# Side chains at the interface of a minibinder and an HxlR-type protein

The target is an HTH hxlR-type domain-containing protein from Actinomycetes, a member of a family of helix-turn-helix DNA-binding proteins.

The target sequence, which may be a single domain of the protein: MKDCPSRTVLDVLANKWSLYVLGLLRRHERPLRFTELRRRIEGVTQKSLTQALRNLERDGLISRTVYPTIPPRVEYALTDLGVEAGTLTTAIADWSLTNAARVHAARAAYDDRPADQP

The starting sequence of the 80-residue minibinder: SNLTPDEIAERFFETLFLGEGGNETAEEYREYVEDLTDDDKEFAREVLKDVFRQMPGQPYSDIDIFWYVLLLIKERRAAQ

This is the structural model for those sequences.
């Protein structure tokens, strides 16, 4: 599986910071700046956000545009491919939100069982 | 601030392009500067002076300025 072409793309989808970036860009439907992304993603460090943005850009899911304004401004936006990925990640987030209580209840029931023999 | 634009630019340069002062941003972006030549870094220093001279006292994003400088380095190298 090390050389599977789809594994790198799955790694993006498995990374929560990348998922949050794609979701935010999808929901806002406009380019966002680094500080806007960091502010809206609770708990993300600058390092983790930078790595997520790099990986997303490298995979062609976002673009970075530098505007030579005063002061300079940098924005991140979904590419067409990123819109497709963002649709998928939004569906995953929506399912997770809708079903969180069911999953938590199942987890609690599992954790309350005696040690399992089979 | 008590710092002039040129002093701010020099501190920015030393922190992000020379890796001085132990700044978290400098650590995270080291890979983007380690392959820059001394000529590239001297160009970056001059660009930073120009940037900060044009915006005394204005709020700014360290990361945005960093990417802007890297863009200008890339454009300069393409023009050579």
């Amino acid at each position: 599986m090390k050389d599977c072409p789809s594994r790198t793309v799955l790694d993006v989808l498995a990374n929560k910071w990348s998922l949050y970036v794609l979701g935010l860009l999808r929901r806002h439907e406009r380019p966002l700046r680094f500080t806007e992304l960091r502010r809206r993603i609770e708990g993300v460090t600058q390092k983790s956000l930078t790595q997520a943005l790099r990986n997303l850009e490298r995979d062609g899911l976002i673009s970075r545009t530098v505007y030579p304004t005063i002061p300079p401004r940098v924005e991140y936006a979904l590419t067409d491919l990123g819109v497709e990925a963002g649709t998928l990640t939004t569906a995953i987030a929506d399912w997770s939100l809708t079903n969180a209580a069911r999953v938590h209840a199942a987890r609690a029931a599992y954790d309350d069982r005696p040690a399992d023999q089979p | 601030s008590n710092l002039t634009p040129d002093e701010i630019a020099e501190r920015f340069f030393e922190t992000l392009f020379l890796g001085e002062g132990g700044n978290e941003t400098a650590e995270e972006y080291r890979e983007y500067v380690e392959d820059l030549t001394d000529d590239d870094k001297e160009f970056a220093r001059e660009v930073l002076k120009d940037v900060f001279r044009q915006m005394p006292g204005q709020p700014y994003s360290d990361i945005d300025i960093f990417w802007y400088v890297l863009l200008l380095i890339k454009e300069r190298r393409a023009a050579q």

The site on the target has a helical part, which includes Phe34, Gln46, Lys47, Thr50 and Arg54, with Arg33 in an adjoining loop. It continues across strands bearing Arg64, Val66 and Val74, and onto the proline-rich loop between them, from Pro68 to Pro72. In the starting design, binder helix 2 lies against the helical part, helix 4 covers the strands and reaches the prolines, and helix 3 and the loop after it also meet the proline-rich loop.

All structures and binding outcomes here are computed, and none has been measured. Each variant is made from, and compared with, the parent sequence, meaning the best design up to that point.

## The rim and the proline-rich loop

Glu24→Pro leaves predicted binding essentially unchanged. The position lies early in binder helix 2, and neither side chain keeps a steady contact with the target. Proline is often tolerated near the start of a helix, where its missing backbone NH costs little, which may be the case here. The parent sequence keeps Glu24.

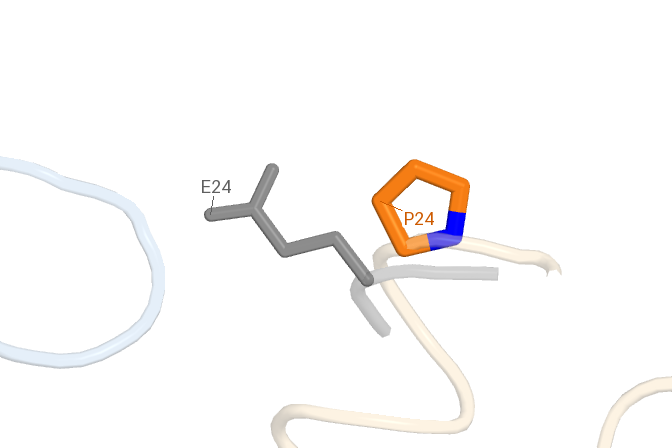
Glu24→Pro, with the old side chain gray and the new one orange; target residues, blue in the close-ups, are too distant to appear here. These views use one predicted model apiece and draw its polar contacts as dashes; only those that persist from model to model count as bonds in the text.

Tyr60→Glu is predicted to destabilize the complex. From the binder loop before helix 4, the tyrosine rests against target Pro71, whereas the glutamate variant cannot be placed reliably on the target. Aromatic rings pair well with proline, and a charged carboxylate is probably a poor substitute. Tyr60 stays.

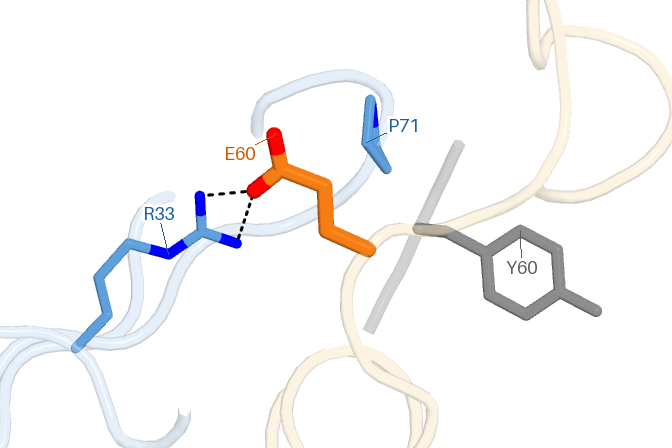
Tyr60→Glu beside target Arg33 and Pro71.

With Leu16→Tyr/Leu71→Tyr, predicted binding is improved. Position 16, in binder helix 1, has no lasting contact with the target before or after. Position 71, in helix 4, lies against target Val66 as either residue. Elsewhere, binder Glu28 loses its packing against target Gln46 and its hydrogen bond to the backbone of target Lys47.

The broader ring at 71 may cover the strand better, but Tyr16 could also be helping through the binder's own fold. Neither swap is tested alone, so neither can take the credit. Both enter the parent sequence.

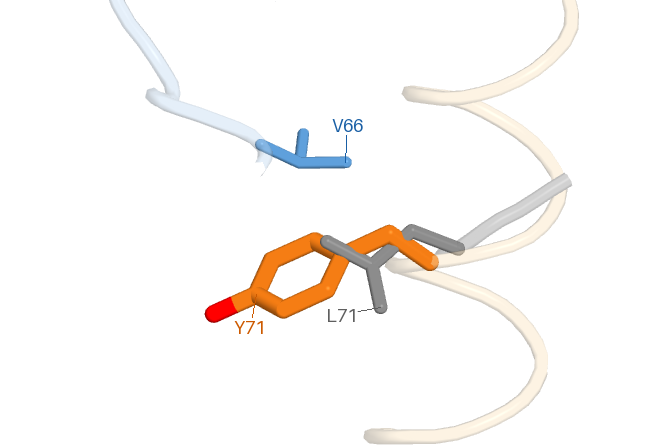
Leu71→Tyr next to target Val66.

Tyr68→Met greatly reduces predicted binding. This tyrosine of binder helix 4 spans target Val66, Pro68 and Pro72, and with methionine there is no dependable model of the complex. Methionine is hydrophobic too, but its thin, flexible chain probably cannot replace a flat ring across this patch. The swap is dropped.

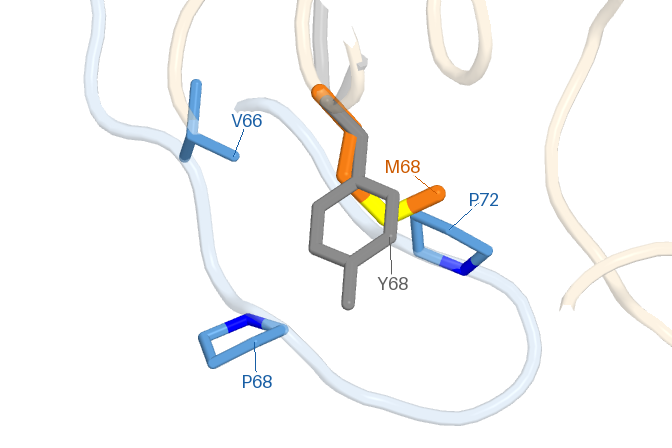
Tyr68→Met, overlaid on the parent's pose, with target Val66, Pro68 and Pro72.

## Binder helices 2 and 3

After Glu31→Arg, predicted binding is about the same. The glutamate, in binder helix 2, forms a salt bridge with target Arg54. The arginine packs against that residue instead, bringing like charges together. Binder Thr25 also gains packing against target Gln46, while binder Val51 loses touch with target Pro72. Since reversing the charge costs so little, the salt bridge seems to contribute little, as is common for ion pairs exposed to water. Glu31 is retained.

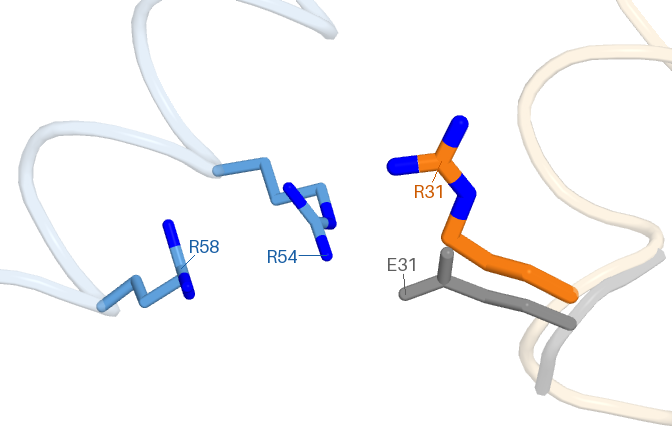
Glu31→Arg near target Arg54 and Arg58.

Predicted binding is reduced by Tyr29→Phe. In binder helix 2, the tyrosine both packs against target Thr50 and hydrogen-bonds to it, while phenylalanine keeps only the packing. One reading is that an aromatic ring in this spot needs its hydroxyl to sit favorably beside the threonine. The parent sequence is left as it is.

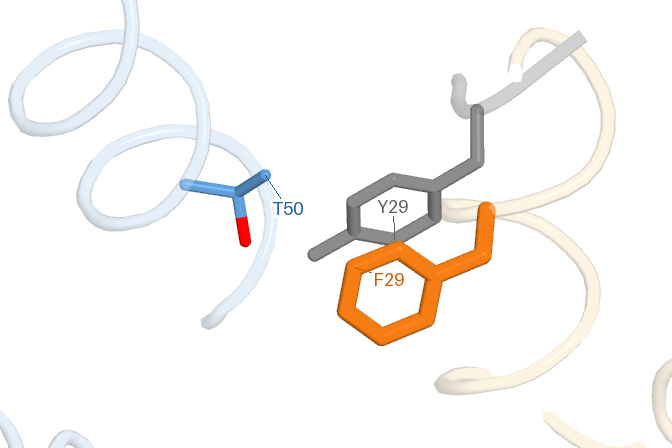
Tyr29→Phe with target Thr50.

Gln54→Arg, in binder helix 3, makes no appreciable difference to predicted binding. Old and new side chains both lean on target Ile70. Each has methylene groups beneath a polar tip, and these may be all that the isoleucine requires. The binder keeps its glutamine.

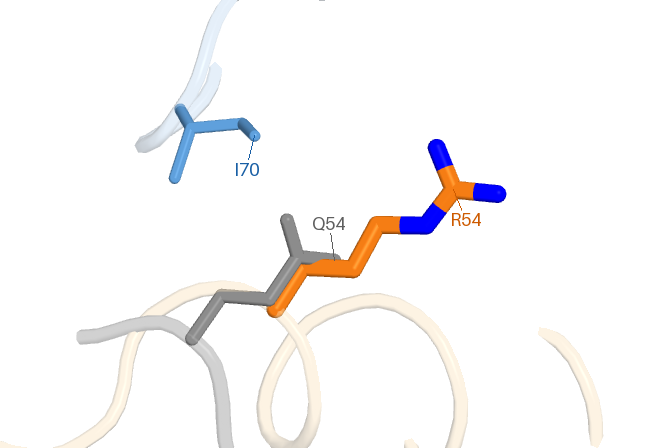
The binder's Gln54→Arg swap beside target Ile70.

Glu28→Val is predicted to stabilize the complex. In the parent sequence, this helix 2 glutamate packs only against target Lys47, whereas valine touches target Lys47, Thr50 and Gln51. New packing also appears between binder Thr25 and target Gln46, and between binder Trp67 and target Val74.

A glutamate might look like the natural partner for a lysine, but this one makes no salt bridge. Polar residues also have carbon-rich stems, and the compact valine probably fits among them more snugly. Val28 is carried forward.

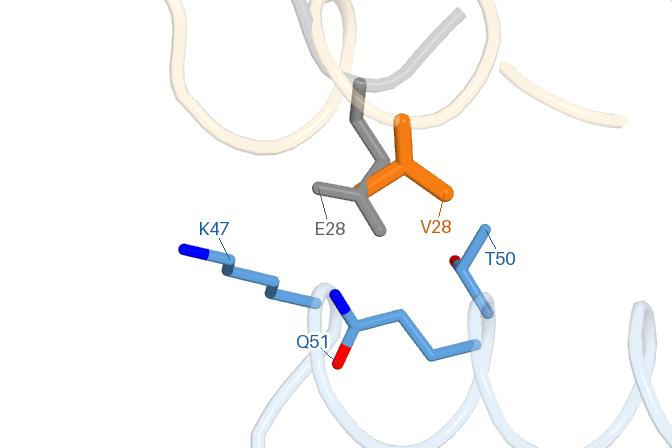
Glu28→Val among target Lys47, Thr50 and Gln51.

## Charged and polar contacts

Asp64→Gln is predicted to destabilize the complex severely. From binder helix 4, the aspartate forms a salt bridge with target Arg33, hydrogen-bonds to the backbone of target Val74, and packs against target Arg73 and Val74. The glutamine variant has no trustworthy placement. Glutamine is both neutral and longer, so charge, reach or both could be responsible. Asp64 remains.

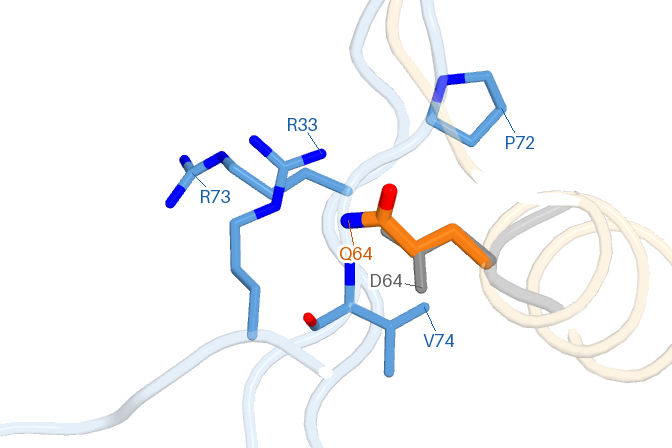
Asp64→Gln, superimposed on the parent's pose, with target Arg33, Pro72, Arg73 and Val74.

The paired swap Glu24→Val/Tyr29→Phe reduces predicted binding. Binder Glu24 only grazes target Lys47, and valine there makes no steady contact. Phe29 again keeps the packing against target Thr50 and gives up the hydrogen bond. Because Tyr29→Phe was unfavorable alone in an earlier parent sequence, it is the likelier cause, although the effect of Val24 is not isolated. Neither swap is kept.

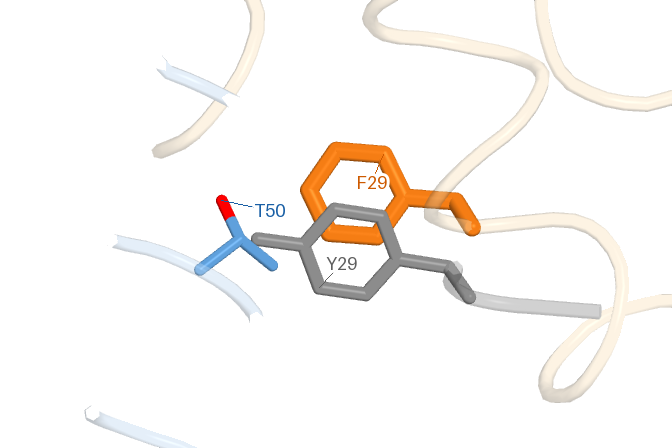
The Tyr29→Phe swap of the pair, next to target Thr50.

With Glu31→Asp, predicted binding is practically unchanged. Aspartate is shorter by a methylene group, yet it preserves both the packing and the salt bridge that the glutamate now makes with target Arg54. The long, flexible arginine can presumably accommodate either length. The parent sequence stays the same.

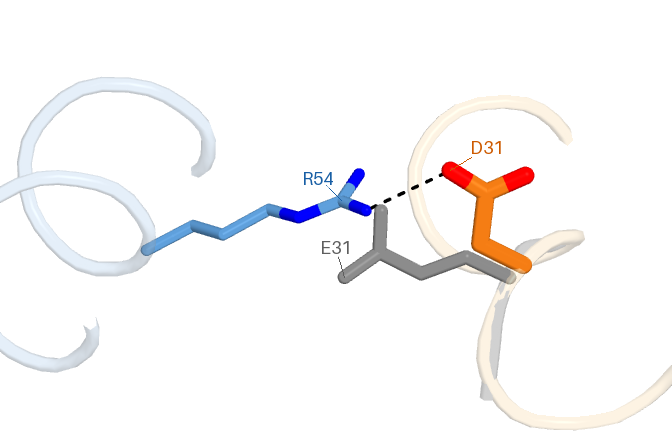
Glu31→Asp facing target Arg54.

Asp64→Tyr sharply reduces predicted binding. It removes the carboxylate that pairs with target Arg33, at the position that also bonds to the backbone of target Val74, and the binder's placement becomes uncertain. A bulky neutral ring probably suits neither the space nor the nearby charge, and it is not adopted.

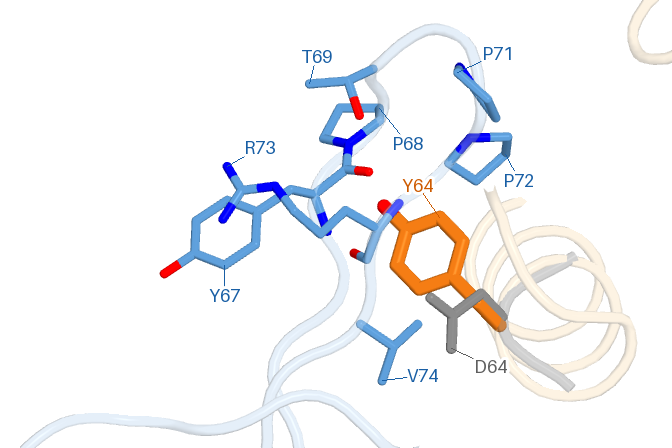
Asp64→Tyr, laid over the parent's pose, with target residues including Pro68, Pro71, Pro72, Arg73 and Val74.

Glu31→Arg, now made in the parent sequence containing Val28, again leaves predicted binding about level. The salt bridge to target Arg54 gives way to a close approach of positive charges, while packing against that residue persists. The repeat supports the inference that charge matters little at binder position 31, and Glu31 stays.

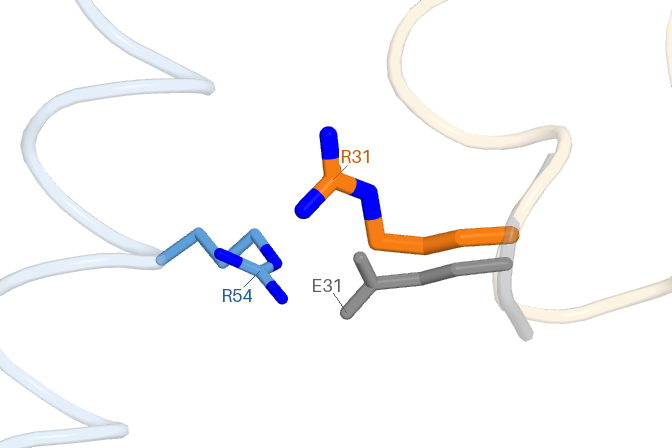
Glu31→Arg alongside target Arg54.

## Helix 4 against the strands and loop

For Trp67→Lys, predicted binding is greatly reduced. The binder's tryptophan lies against target Arg64 and Val74, and the lysine variant finds no well-defined position on the target. An indole offers a broad face to both arginine and valine. Lysine takes that face away and would put a positive charge near target Arg64, either of which could explain the loss. Trp67 is kept.

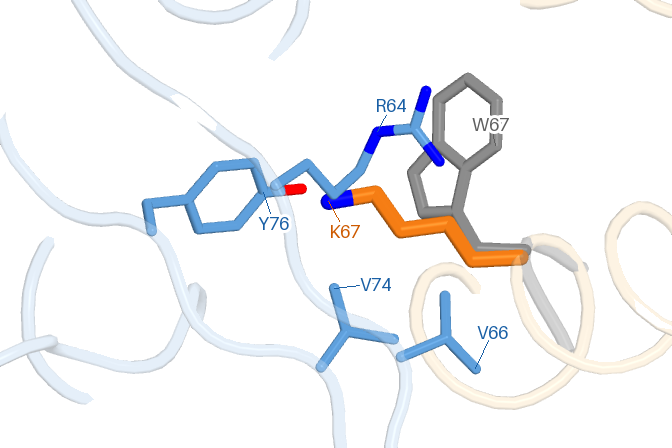
Trp67→Lys, overlaid on the parent's pose, with target Arg64, Val66, Val74 and Tyr76.

Ile65→Ala is predicted to destabilize the complex. The binder's isoleucine sits against target Pro72, which alanine scarcely reaches. Other contacts shift: binder Met55 picks up target Pro72 and binder Tyr71 picks up target Pro68, while binder Glu31 and Asp64 lose their packing against target Arg54 and Arg73, respectively. The gains apparently do not make up for the lost nonpolar bulk, and Ile65 remains.

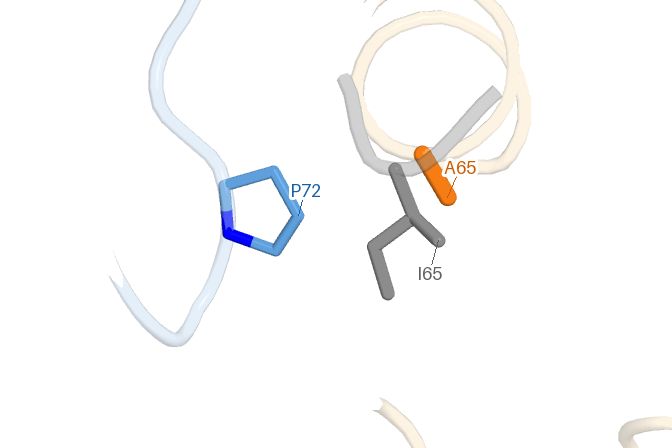
Ile65→Ala beside target Pro72.

Asp64→Trp brings a large reduction in predicted binding. Where the aspartate engages target Arg33, Arg73 and Val74, tryptophan yields no reliable arrangement of the two proteins, and the swap is discarded. Glutamine, tyrosine and tryptophan are all larger than aspartate and all uncharged, so together they suggest a need for a small acid without separating size from charge.

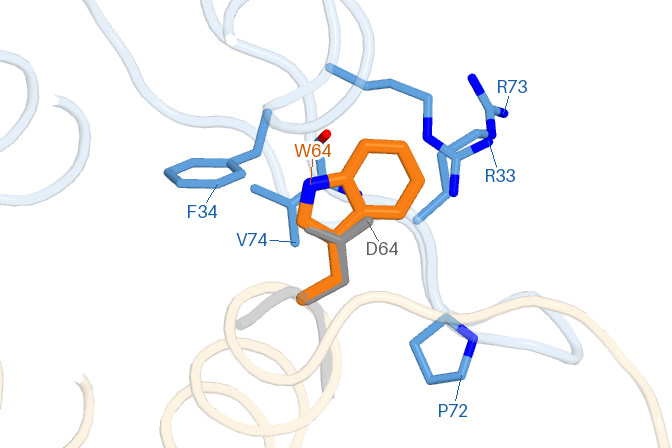
Asp64→Trp, superimposed on the parent's pose, with target Arg33, Phe34, Pro72, Arg73 and Val74.

## Helix 2 against the target's helical face

Tyr29→Leu greatly improves predicted binding. Leucine keeps the packing against target Thr50 but cannot make the tyrosine's hydrogen bond. Binder Glu24 now packs against target Lys47, binder Thr25 against target Thr50, and binder Val51 against target Ile70. In exchange, binder Glu31 stops packing against target Arg54, and binder Asp64 loses both its contact with target Arg73 and its hydrogen bond to the backbone of target Val74.

Phenylalanine and leucine both lack the hydroxyl yet have opposite outcomes, so the hydrogen bond to Thr50 cannot be essential. A plausible explanation is that the smaller, branched leucine lets helix 2 settle more closely, whereas phenylalanine keeps the bulk of the ring without the bond that compensates for it. Leu29 joins the parent sequence.

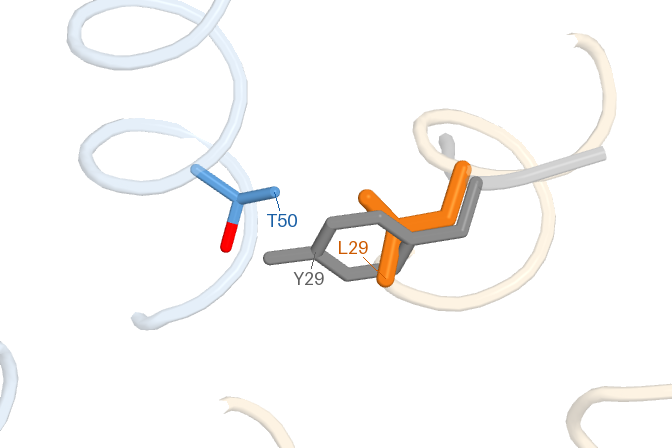
Tyr29→Leu next to target Thr50.

In this background, Glu24→Pro leaves predicted binding much as it was. The glutamate now packs against target Lys47, and proline does likewise. Even when it touches the target, this binder position seems not to need a negative charge. The swap is not carried forward.

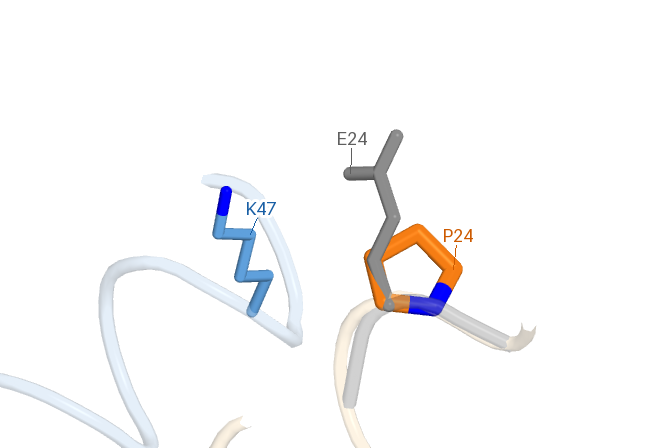
Glu24→Pro beside target Lys47.

## The interface as a whole

The best design overall carries Leu16→Tyr/Glu28→Val/Tyr29→Leu/Leu71→Tyr. Its predicted binding is greatly improved over the starting sequence, and its interface is modelled with confidence.

Its sequence: SNLTPDEIAERFFETYFLGEGGNETAEVLREYVEDLTDDDKEFAREVLKDVFRQMPGQPYSDIDIFWYVLYLIKERRAAQ

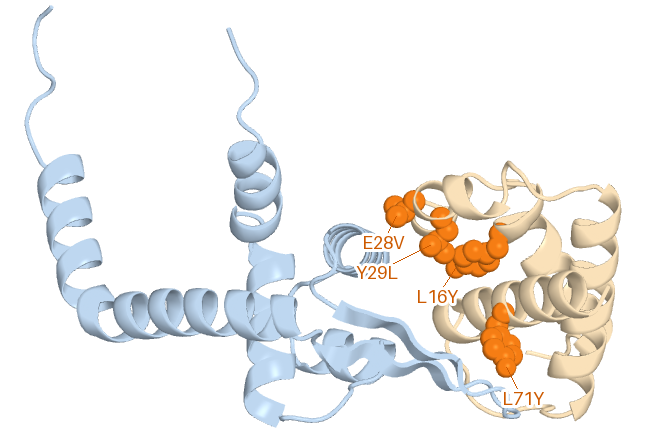
The whole final complex, with the target pale blue, the binder pale orange and the side chains that differ from the start shown as orange spheres.

The predictions favor a binder whose helix 4 presents broad aromatic and aliphatic side chains to the target's strands and proline-rich loop. In the best design, binder Trp67 covers target Arg64 and Val74 and hydrogen-bonds to target Tyr76. Binder Tyr68 spans target Val66, Pro68, Ile70 and Pro72, and binder Ile65 also meets Pro72. Binder Tyr71 extends this surface, though its benefit is seen only together with Tyr16. Beside these residues, the predictions call for aspartate at binder position 64, paired with target Arg33.

On helix 2, the predictions favor compact nonpolar side chains, valine at 28 and leucine at 29, around target Thr50. Binder positions 24, 31 and 54 tolerate the swaps tried, even though Glu31 forms salt bridges with target Arg54 and Arg58 in the best design. A visible contact is therefore not always an important one.

The binder changes to avoid, according to the predictions, are a larger neutral residue at 64, lysine at 67 and methionine at 68, and, at a lesser cost, alanine at 65, glutamate at 60 and phenylalanine at 29.